# Shaping a nanobody against the protease Prp

The target is Prp, a ribosomal-processing cysteine protease from Negativicutes. Its binding site here consists of a helix and the loop and strand segments that follow it.

Target sequence: MGLLKGECMVYFTKISSPANENIIGLLVRGHANYVKKDKDDIVCSAVSAIAQTALYGCNEYSKCNVNKIQKGYVSFTCDKTIQTEAIIKSAILGLKAIKETYPKCFKEE

Starting nanobody (VHH): EVQLVESGGGLVQAGGSLRLSCAASGFTEGFLSSTWYRQAPGKEREWVAAIKMLGRILYADSVKGRFTISRDNSKNTVYLQMNSLKPEDTAVYYCNVQRLGIDKPAQEYWGQGTQVTVSS

The two are predicted to dock like this:
Amino acid sequence: MGLLKGECMVYFTKISSPANENIIGLLVRGHANYVKKDKDDIVCSAVSAIAQTALYGCNEYSKCNVNKIQKGYVSFTCDKTIQTEAIIKSAILGLKAIKETYPKCFKEE
Amino acid sequence: EVQLVESGGGLVQAGGSLRLSCAASGFTEGFLSSTWYRQAPGKEREWVAAIKMLGRILYADSVKGRFTISRDNSKNTVYLQMNSLKPEDTAVYYCNVQRLGIDKPAQEYWGQGTQVTVSS
């Protein structure tokens, strides 16, 4: 009947070049909601920090195209460099670690 | 509100030099990246030189060794020293500044441009 209460249901994936599978970006969504919960707030905050730090770090070493950035949604691509690839891989490692600790907060996709 | 004013353009003979300035006003604290772009008539705008937010400096291959970008934070001004100018450097030069955003796109600002004309 009404809207479901918001939950921190995170989805994340790397963005790869279609030509060569190089990692060229990151998409993270679903880490904001309209109803805060103690555990969900911690997870959403950590996910947001990782995603935005990855964008800002990549922008230091390359030209980044921000597809979307808003509360609960970060999507960007960048020209690949050794540094941007490492930054994105590091962000994915952090997101995976959070997912391992809080798996119910993450979507299967 | 942030405003950018470019100056220092003009007419110069090939082999000469010009120094462009981009003075920023109306911003407060924040970390900024600064980029010079140029656009020749009938061509797409292209980047020329940049200072990234942590101070890394980049140049397009076509200007490397001839142009030097610098910044004076006490004056909120970015400079482009252009030496050994060529007729193909003729363009309107634009200053672009980006400021960090949280949960929103980085704020981006453009100046109105300054004309550089290099005669042969």

Numbering runs sequentially along each chain, with no antibody scheme. The target's helix presents Ser48, Ala49, Gln52, Tyr56, Asn59, Glu60 and Tyr61, followed by Ser62, Lys63, Val66, Ile69 and Lys71 in loops and strands.

All structures and binding effects here are computed, not measured. Each candidate is compared with the template, the best design so far.

## The CDR2 and CDR3 loops

Problem: The starting nanobody cannot be placed reliably on Prp, so its contacts are unknown. What does Gly101→Arg in CDR3 do?

Solution: Predicted binding is about unchanged, and the template stays. Arg101 hydrogen-bonds to target Tyr56 through its backbone, a contact that needs no arginine side chain.

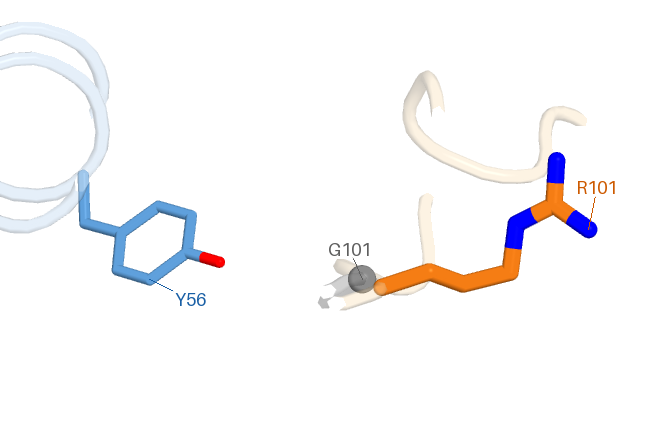
Gly101→Arg beside target Tyr56, with the old side chain gray, the new one orange and target residues blue. In every panel, a dashed line is a polar contact in that particular model; a bond that most other predictions lack is treated as absent in the text.

Problem: Leu54 in CDR2 likewise has no known partner. How does Leu54→His fare?

Solution: It is predicted to impair binding. The placement remains uncertain, so no contact explains why.

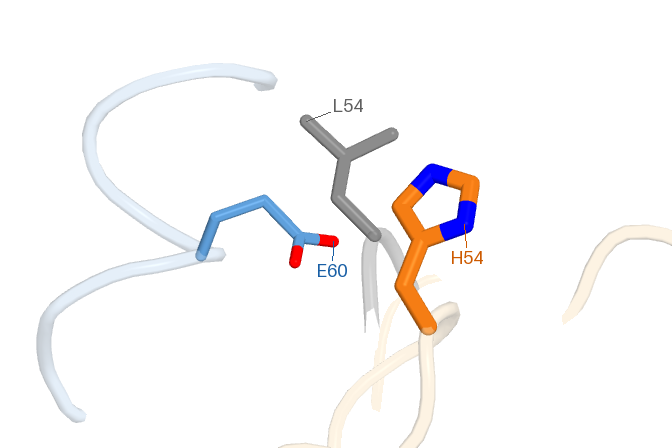
Leu54→His near target Glu60.

Problem: In the same unplaced loop, what comes of Lys52→Asn?

Solution: This candidate is predicted to impair binding. Asparagine gives up reach and positive charge, but without a trustworthy pose either explanation is a guess.

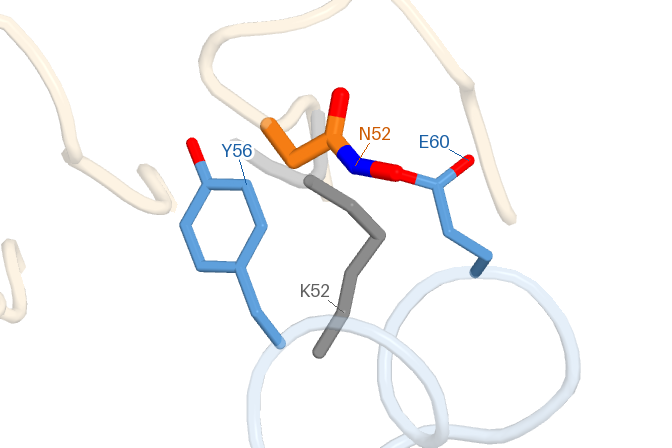
Lys52→Asn near target Tyr56 and Glu60, with the old binder laid onto the new pose.

Problem: Ile102 in CDR3 also lacks known contacts. What happens with Ile102→Phe?

Solution: The substitution is predicted to improve binding and enters the template. The nanobody now takes a defined position, with Phe102 against target Ser48, Ala49 and Gln52. Small serine and alanine side chains probably leave room for a flat ring on the helix.

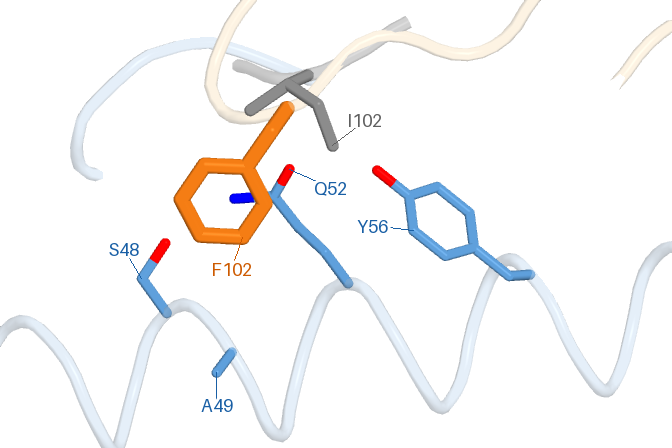
Ile102→Phe with target Ser48, Ala49, Gln52 and Tyr56.

Problem: In this template, Leu54 rests on target Glu60 and hydrogen-bonds to it through the backbone. What follows from Leu54→Tyr?

Solution: Tyrosine is predicted to impair binding, and the pose becomes uncertain. Its ring may fit beside the glutamate less well than leucine does.

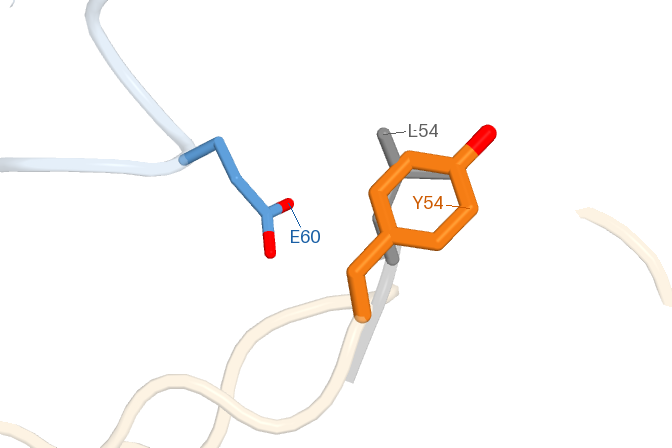
Leu54→Tyr beside target Glu60.

Problem: Phe102 lies against target Ser48, Ala49 and Gln52. What does Phe102→Thr do?

Solution: It is predicted to impair binding, leaving no dependable placement. Threonine, like the original isoleucine, branches near the backbone and probably cannot cover the helix as a ring does.

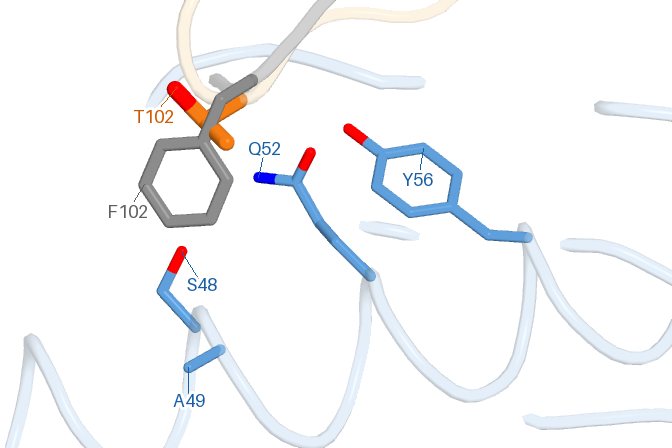
Phe102→Thr with target Ser48, Ala49, Gln52 and Tyr56.

Problem: Pro105 only grazes target Ile69. How does Pro105→Tyr compare?

Solution: The candidate is predicted to impair binding and cannot be positioned reliably. Proline restricts the backbone, so it may help shape CDR3 even with little direct contact.

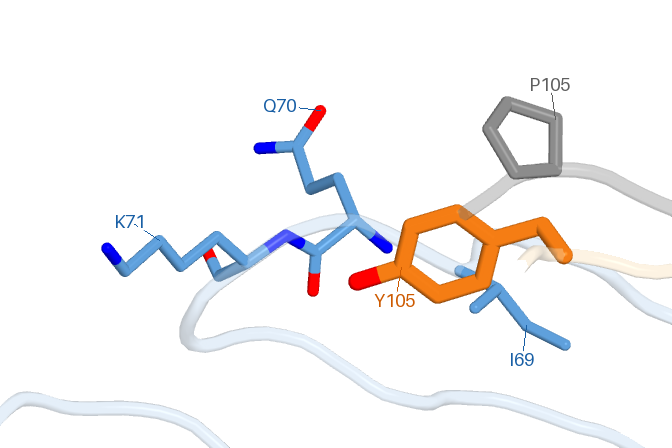
Pro105→Tyr near target Ile69, Gln70 and Lys71.

Problem: The backbone of Gly101 hydrogen-bonds to target Tyr56. What about Gly101→Tyr?

Solution: This is predicted to impair binding severely, and the defined pose is lost. Flexible arginine is tolerated here in the starting design, so the trouble may be a rigid ring near the backbone more than size alone.

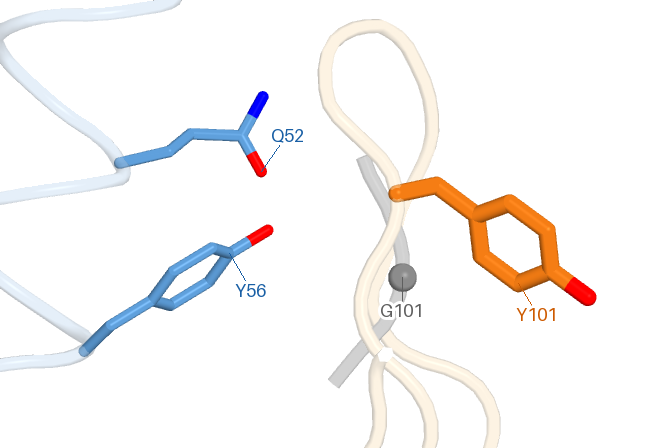
Gly101→Tyr with target Gln52 and Tyr56.

## Along the target helix

Problem: Lys52 hydrogen-bonds to the target backbone at Asn59 and Ser62. Gly101 and Phe102 meet the helix, while Asp103 bonds to target Ser48 and Gln52 and leans on Lys71. What does Lys52→Arg/Gly101→Leu/Phe102→Leu/Asp103→Trp do?

Solution: Together they are predicted to impair binding greatly, with no reliable pose. Polar contacts and ring packing are both at stake, so no single substitution can be blamed.

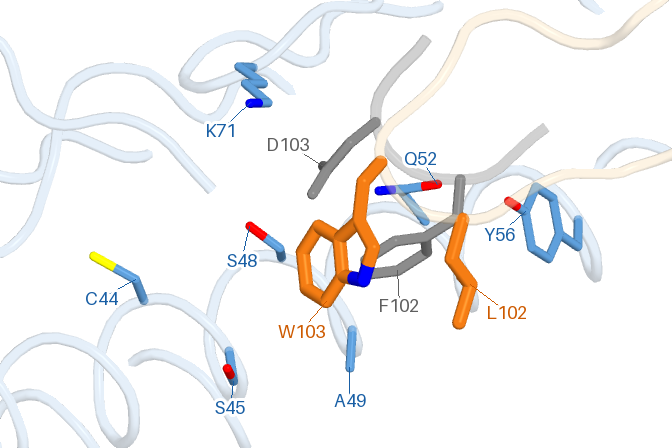
Asp103→Trp and Phe102→Leu amid target residues including Ser48, Gln52, Tyr56 and Lys71.

Problem: The binder's Arg56 sits against target Tyr61. What is the effect of Arg56→His?

Solution: Histidine is predicted to improve binding and is carried forward. His56 touches both target Glu60 and Tyr61, and its backbone hydrogen-bonds to Glu60. The compact ring may let CDR2 settle closer around the glutamate.

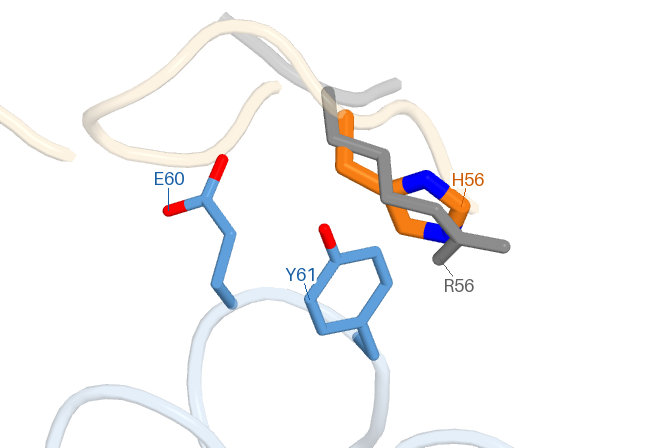
Arg56→His with target Glu60 and Tyr61.

Problem: Lys52 bonds to the target backbone, the backbones of Met53 and His56 to target Glu60, and that of Gly101 to target Tyr56. How does Lys52→Gln/Met53→Tyr/His56→Lys/Gly101→Phe fare?

Solution: The set is predicted to impair binding sharply, and its placement is unclear. A ring at binder position 101 echoes the tyrosine candidate, although any of these substitutions could contribute.

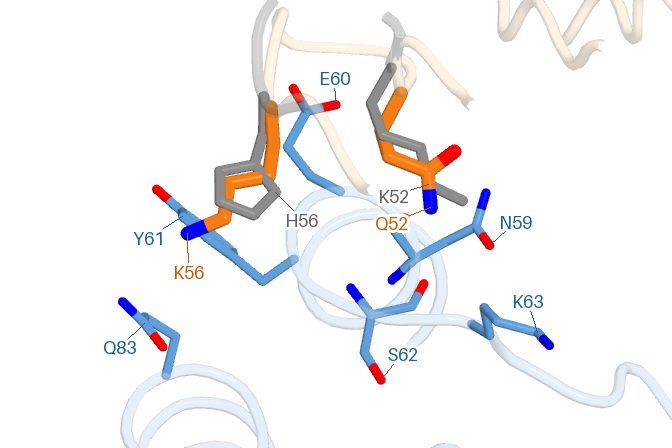
Lys52→Gln and His56→Lys near target Asn59 through Lys63, with the variant laid onto the earlier design's pose.

Problem: Asp103 hydrogen-bonds to target Ser48 and Gln52 and lies against Lys71. What does Asp103→Asn change?

Solution: Predicted binding stays about level, and the template keeps aspartate. Asn103 loses the bond to target Ser48 but retains the Gln52 and Lys71 contacts, suggesting that neither that bond nor the negative charge is essential.

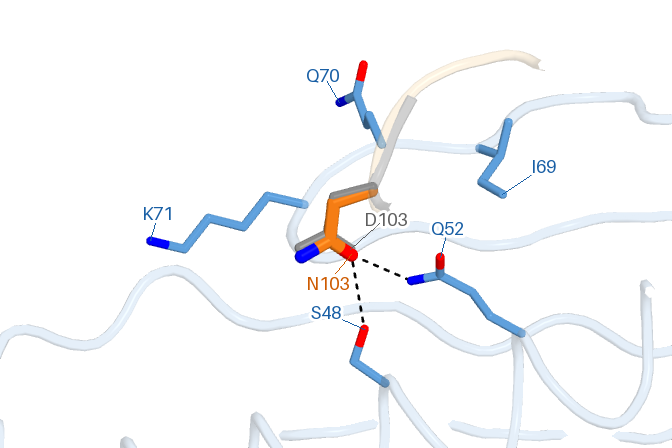
Asp103→Asn with target Ser48, Gln52, Ile69, Gln70 and Lys71.

Problem: Leu54 still contacts target Glu60, now with His56 nearby in its own loop. What does Leu54→His do in this setting?

Solution: Again it is predicted to impair binding. His54 keeps leucine's contacts, but the backbone bond from His56 to target Glu60 disappears. The cost may therefore lie in disturbing the surrounding loop.

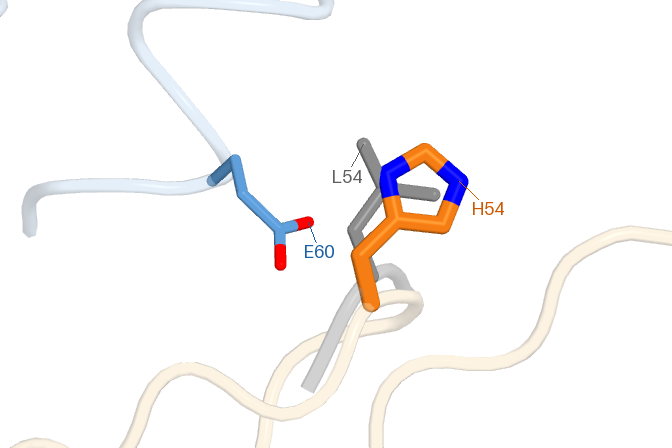
Leu54→His beside target Glu60.

Problem: Phe102 now rests on target Gln52, Lys104 brushes target Ile69, and the binder's Gly30 and Ala106 make no lasting contact. What comes of Gly30→Ser/Phe102→Tyr/Lys104→Arg/Ala106→Pro?

Solution: The combination is predicted to improve binding, and all four enter the template. Tyr102 stays on target Gln52 and adds hydrogen bonds to Ser48 and the Ala49 backbone. Arg104 lightly touches target Tyr56 and Ile69, Pro106 skims target Tyr56 and Val66, and Ser30 has no steady partner. The new hydroxyl is a plausible contributor, as is stiffening by proline, but neither is tested alone.

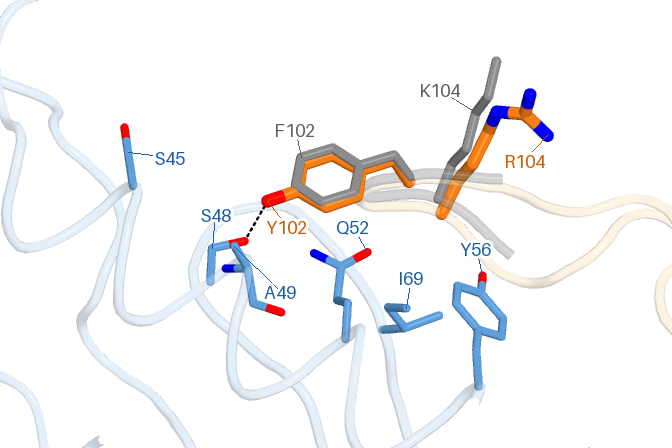
Phe102→Tyr and Lys104→Arg with target Ser45, Ser48, Ala49, Gln52, Tyr56 and Ile69.

## Around target Tyr56, Glu60 and Ser62

Problem: Leu100 in CDR3 nestles against target Tyr56. How does Leu100→Tyr do?

Solution: It is predicted to impair binding. Tyr100 reaches target Leu55, Tyr56 and Asn59, and Tyr102 gains packing against target Ser48, but the binder's Leu32 loses target Tyr56. The larger ring may crowd out a useful neighbor, so broader contact need not mean better fit.

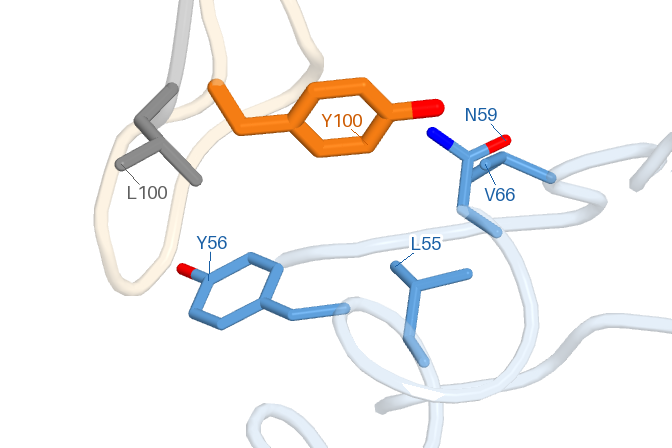
Leu100→Tyr with target Leu55, Tyr56, Asn59 and Val66.

Problem: The binder's Leu58 lies against target Ser62. What happens with Leu58→Asp?

Solution: Aspartate is predicted to impair binding. It finds no steady partner, while Leu32 loses its packing against target Tyr56 and Lys52 its packing against target Asn59. A short, charged side chain probably prefers water, loosening this side of the interface.

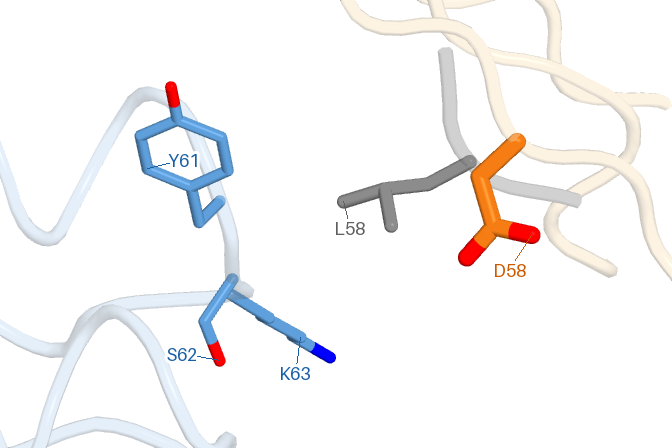
Leu58→Asp near target Tyr61, Ser62 and Lys63.

Problem: Leu54 packs against negatively charged target Glu60 and bonds to it through the backbone. What does Leu54→Arg do?

Solution: It is predicted to impair binding severely. Arg54 keeps those contacts but forms no salt bridge. Leu100 and Pro106 gain packing against target Asn59 and Val66, respectively, while Leu32 loses target Tyr56 and Tyr102 loses its bond to target Ala49. These distant changes suggest that the whole nanobody shifts.

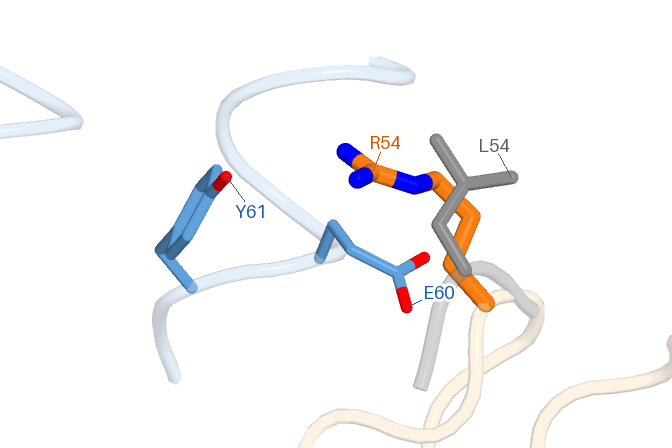
Leu54→Arg with target Glu60 and Tyr61.

Problem: At the same contact with target Glu60, how does Leu54→Ile fare?

Solution: This too is predicted to impair binding greatly. The contacts are unchanged and do not explain the result. Taken with histidine, tyrosine and arginine, it suggests a preference for leucine's particular shape.

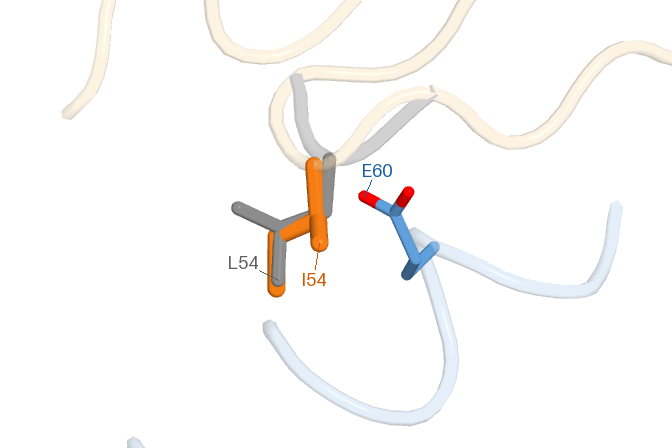
Leu54→Ile beside target Glu60.

Problem: Leu54 meets target Glu60, Leu100 target Tyr56 and Pro105 target Ile69, while Arg104 brushes the latter two target residues. What results from Leu54→Pro/Leu100→Phe/Arg104→Leu/Pro105→Leu?

Solution: The candidate is predicted to impair binding heavily, and no credible pose remains. Proline at position 54 lacks the backbone NH that could bond to target Glu60, a possible cause that cannot be separated from the other substitutions.

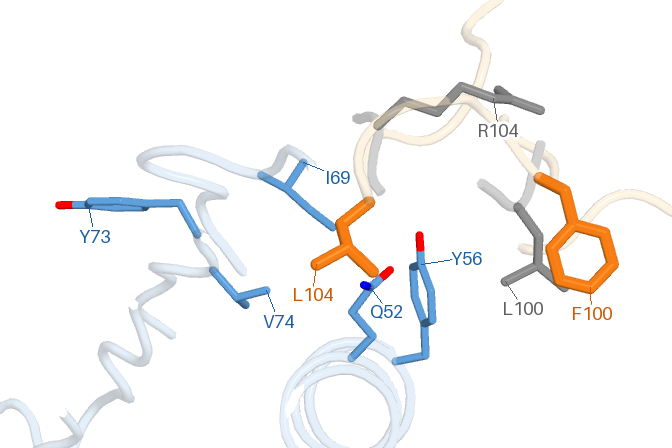
Leu100→Phe and Arg104→Leu near target residues including Gln52, Tyr56 and Ile69, with the variant laid onto the earlier design's pose.

## The whole interface

The best design carries Gly30→Ser/Arg56→His/Ile102→Tyr/Lys104→Arg/Ala106→Pro. It is predicted to bind far better than the starting nanobody, with moderate confidence in the modelled interface.

Final sequence: EVQLVESGGGLVQAGGSLRLSCAASGFTESFLSSTWYRQAPGKEREWVAAIKMLGHILYADSVKGRFTISRDNSKNTVYLQMNSLKPEDTAVYYCNVQRLGYDRPPQEYWGQGTQVTVSS

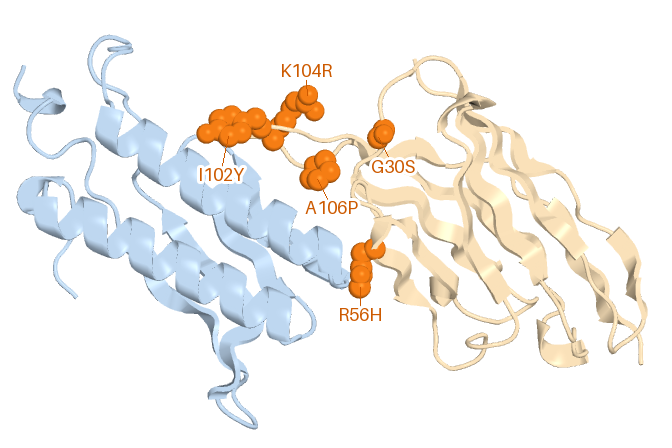
The final complex, with the target pale blue, the binder pale orange and side chains that differ from the start as orange spheres.

The predictions favor a binder that holds the target helix in two places. At target Ser48, Ala49 and Gln52, they favor an aromatic ring at binder position 102, with tyrosine also offering hydrogen bonds. Next to it, either aspartate or asparagine at position 103 can bond to target Gln52.

At target Glu60, they favor backbone hydrogen bonds from binder residues 53 through 56, with leucine at 54 and histidine at 56. Arginine does less well at both positions despite its complementary charge. The binder's Lys52 reaches the target backbone at Asn59 and Ser62, and Leu58 covers target Ser62.

Between these places, the binder's Leu32, Leu100 and Gly101 backbone gather around target Tyr56, while Ser33 bonds to target Asn59. Pro105 rests on target Ile69, and framework Trp47 on target Lys63.

The predictions argue against tyrosine at binder positions 100, 101 or 105, threonine at 102, asparagine at 52, aspartate at 58, and every tested replacement for Leu54, even one as similar as isoleucine.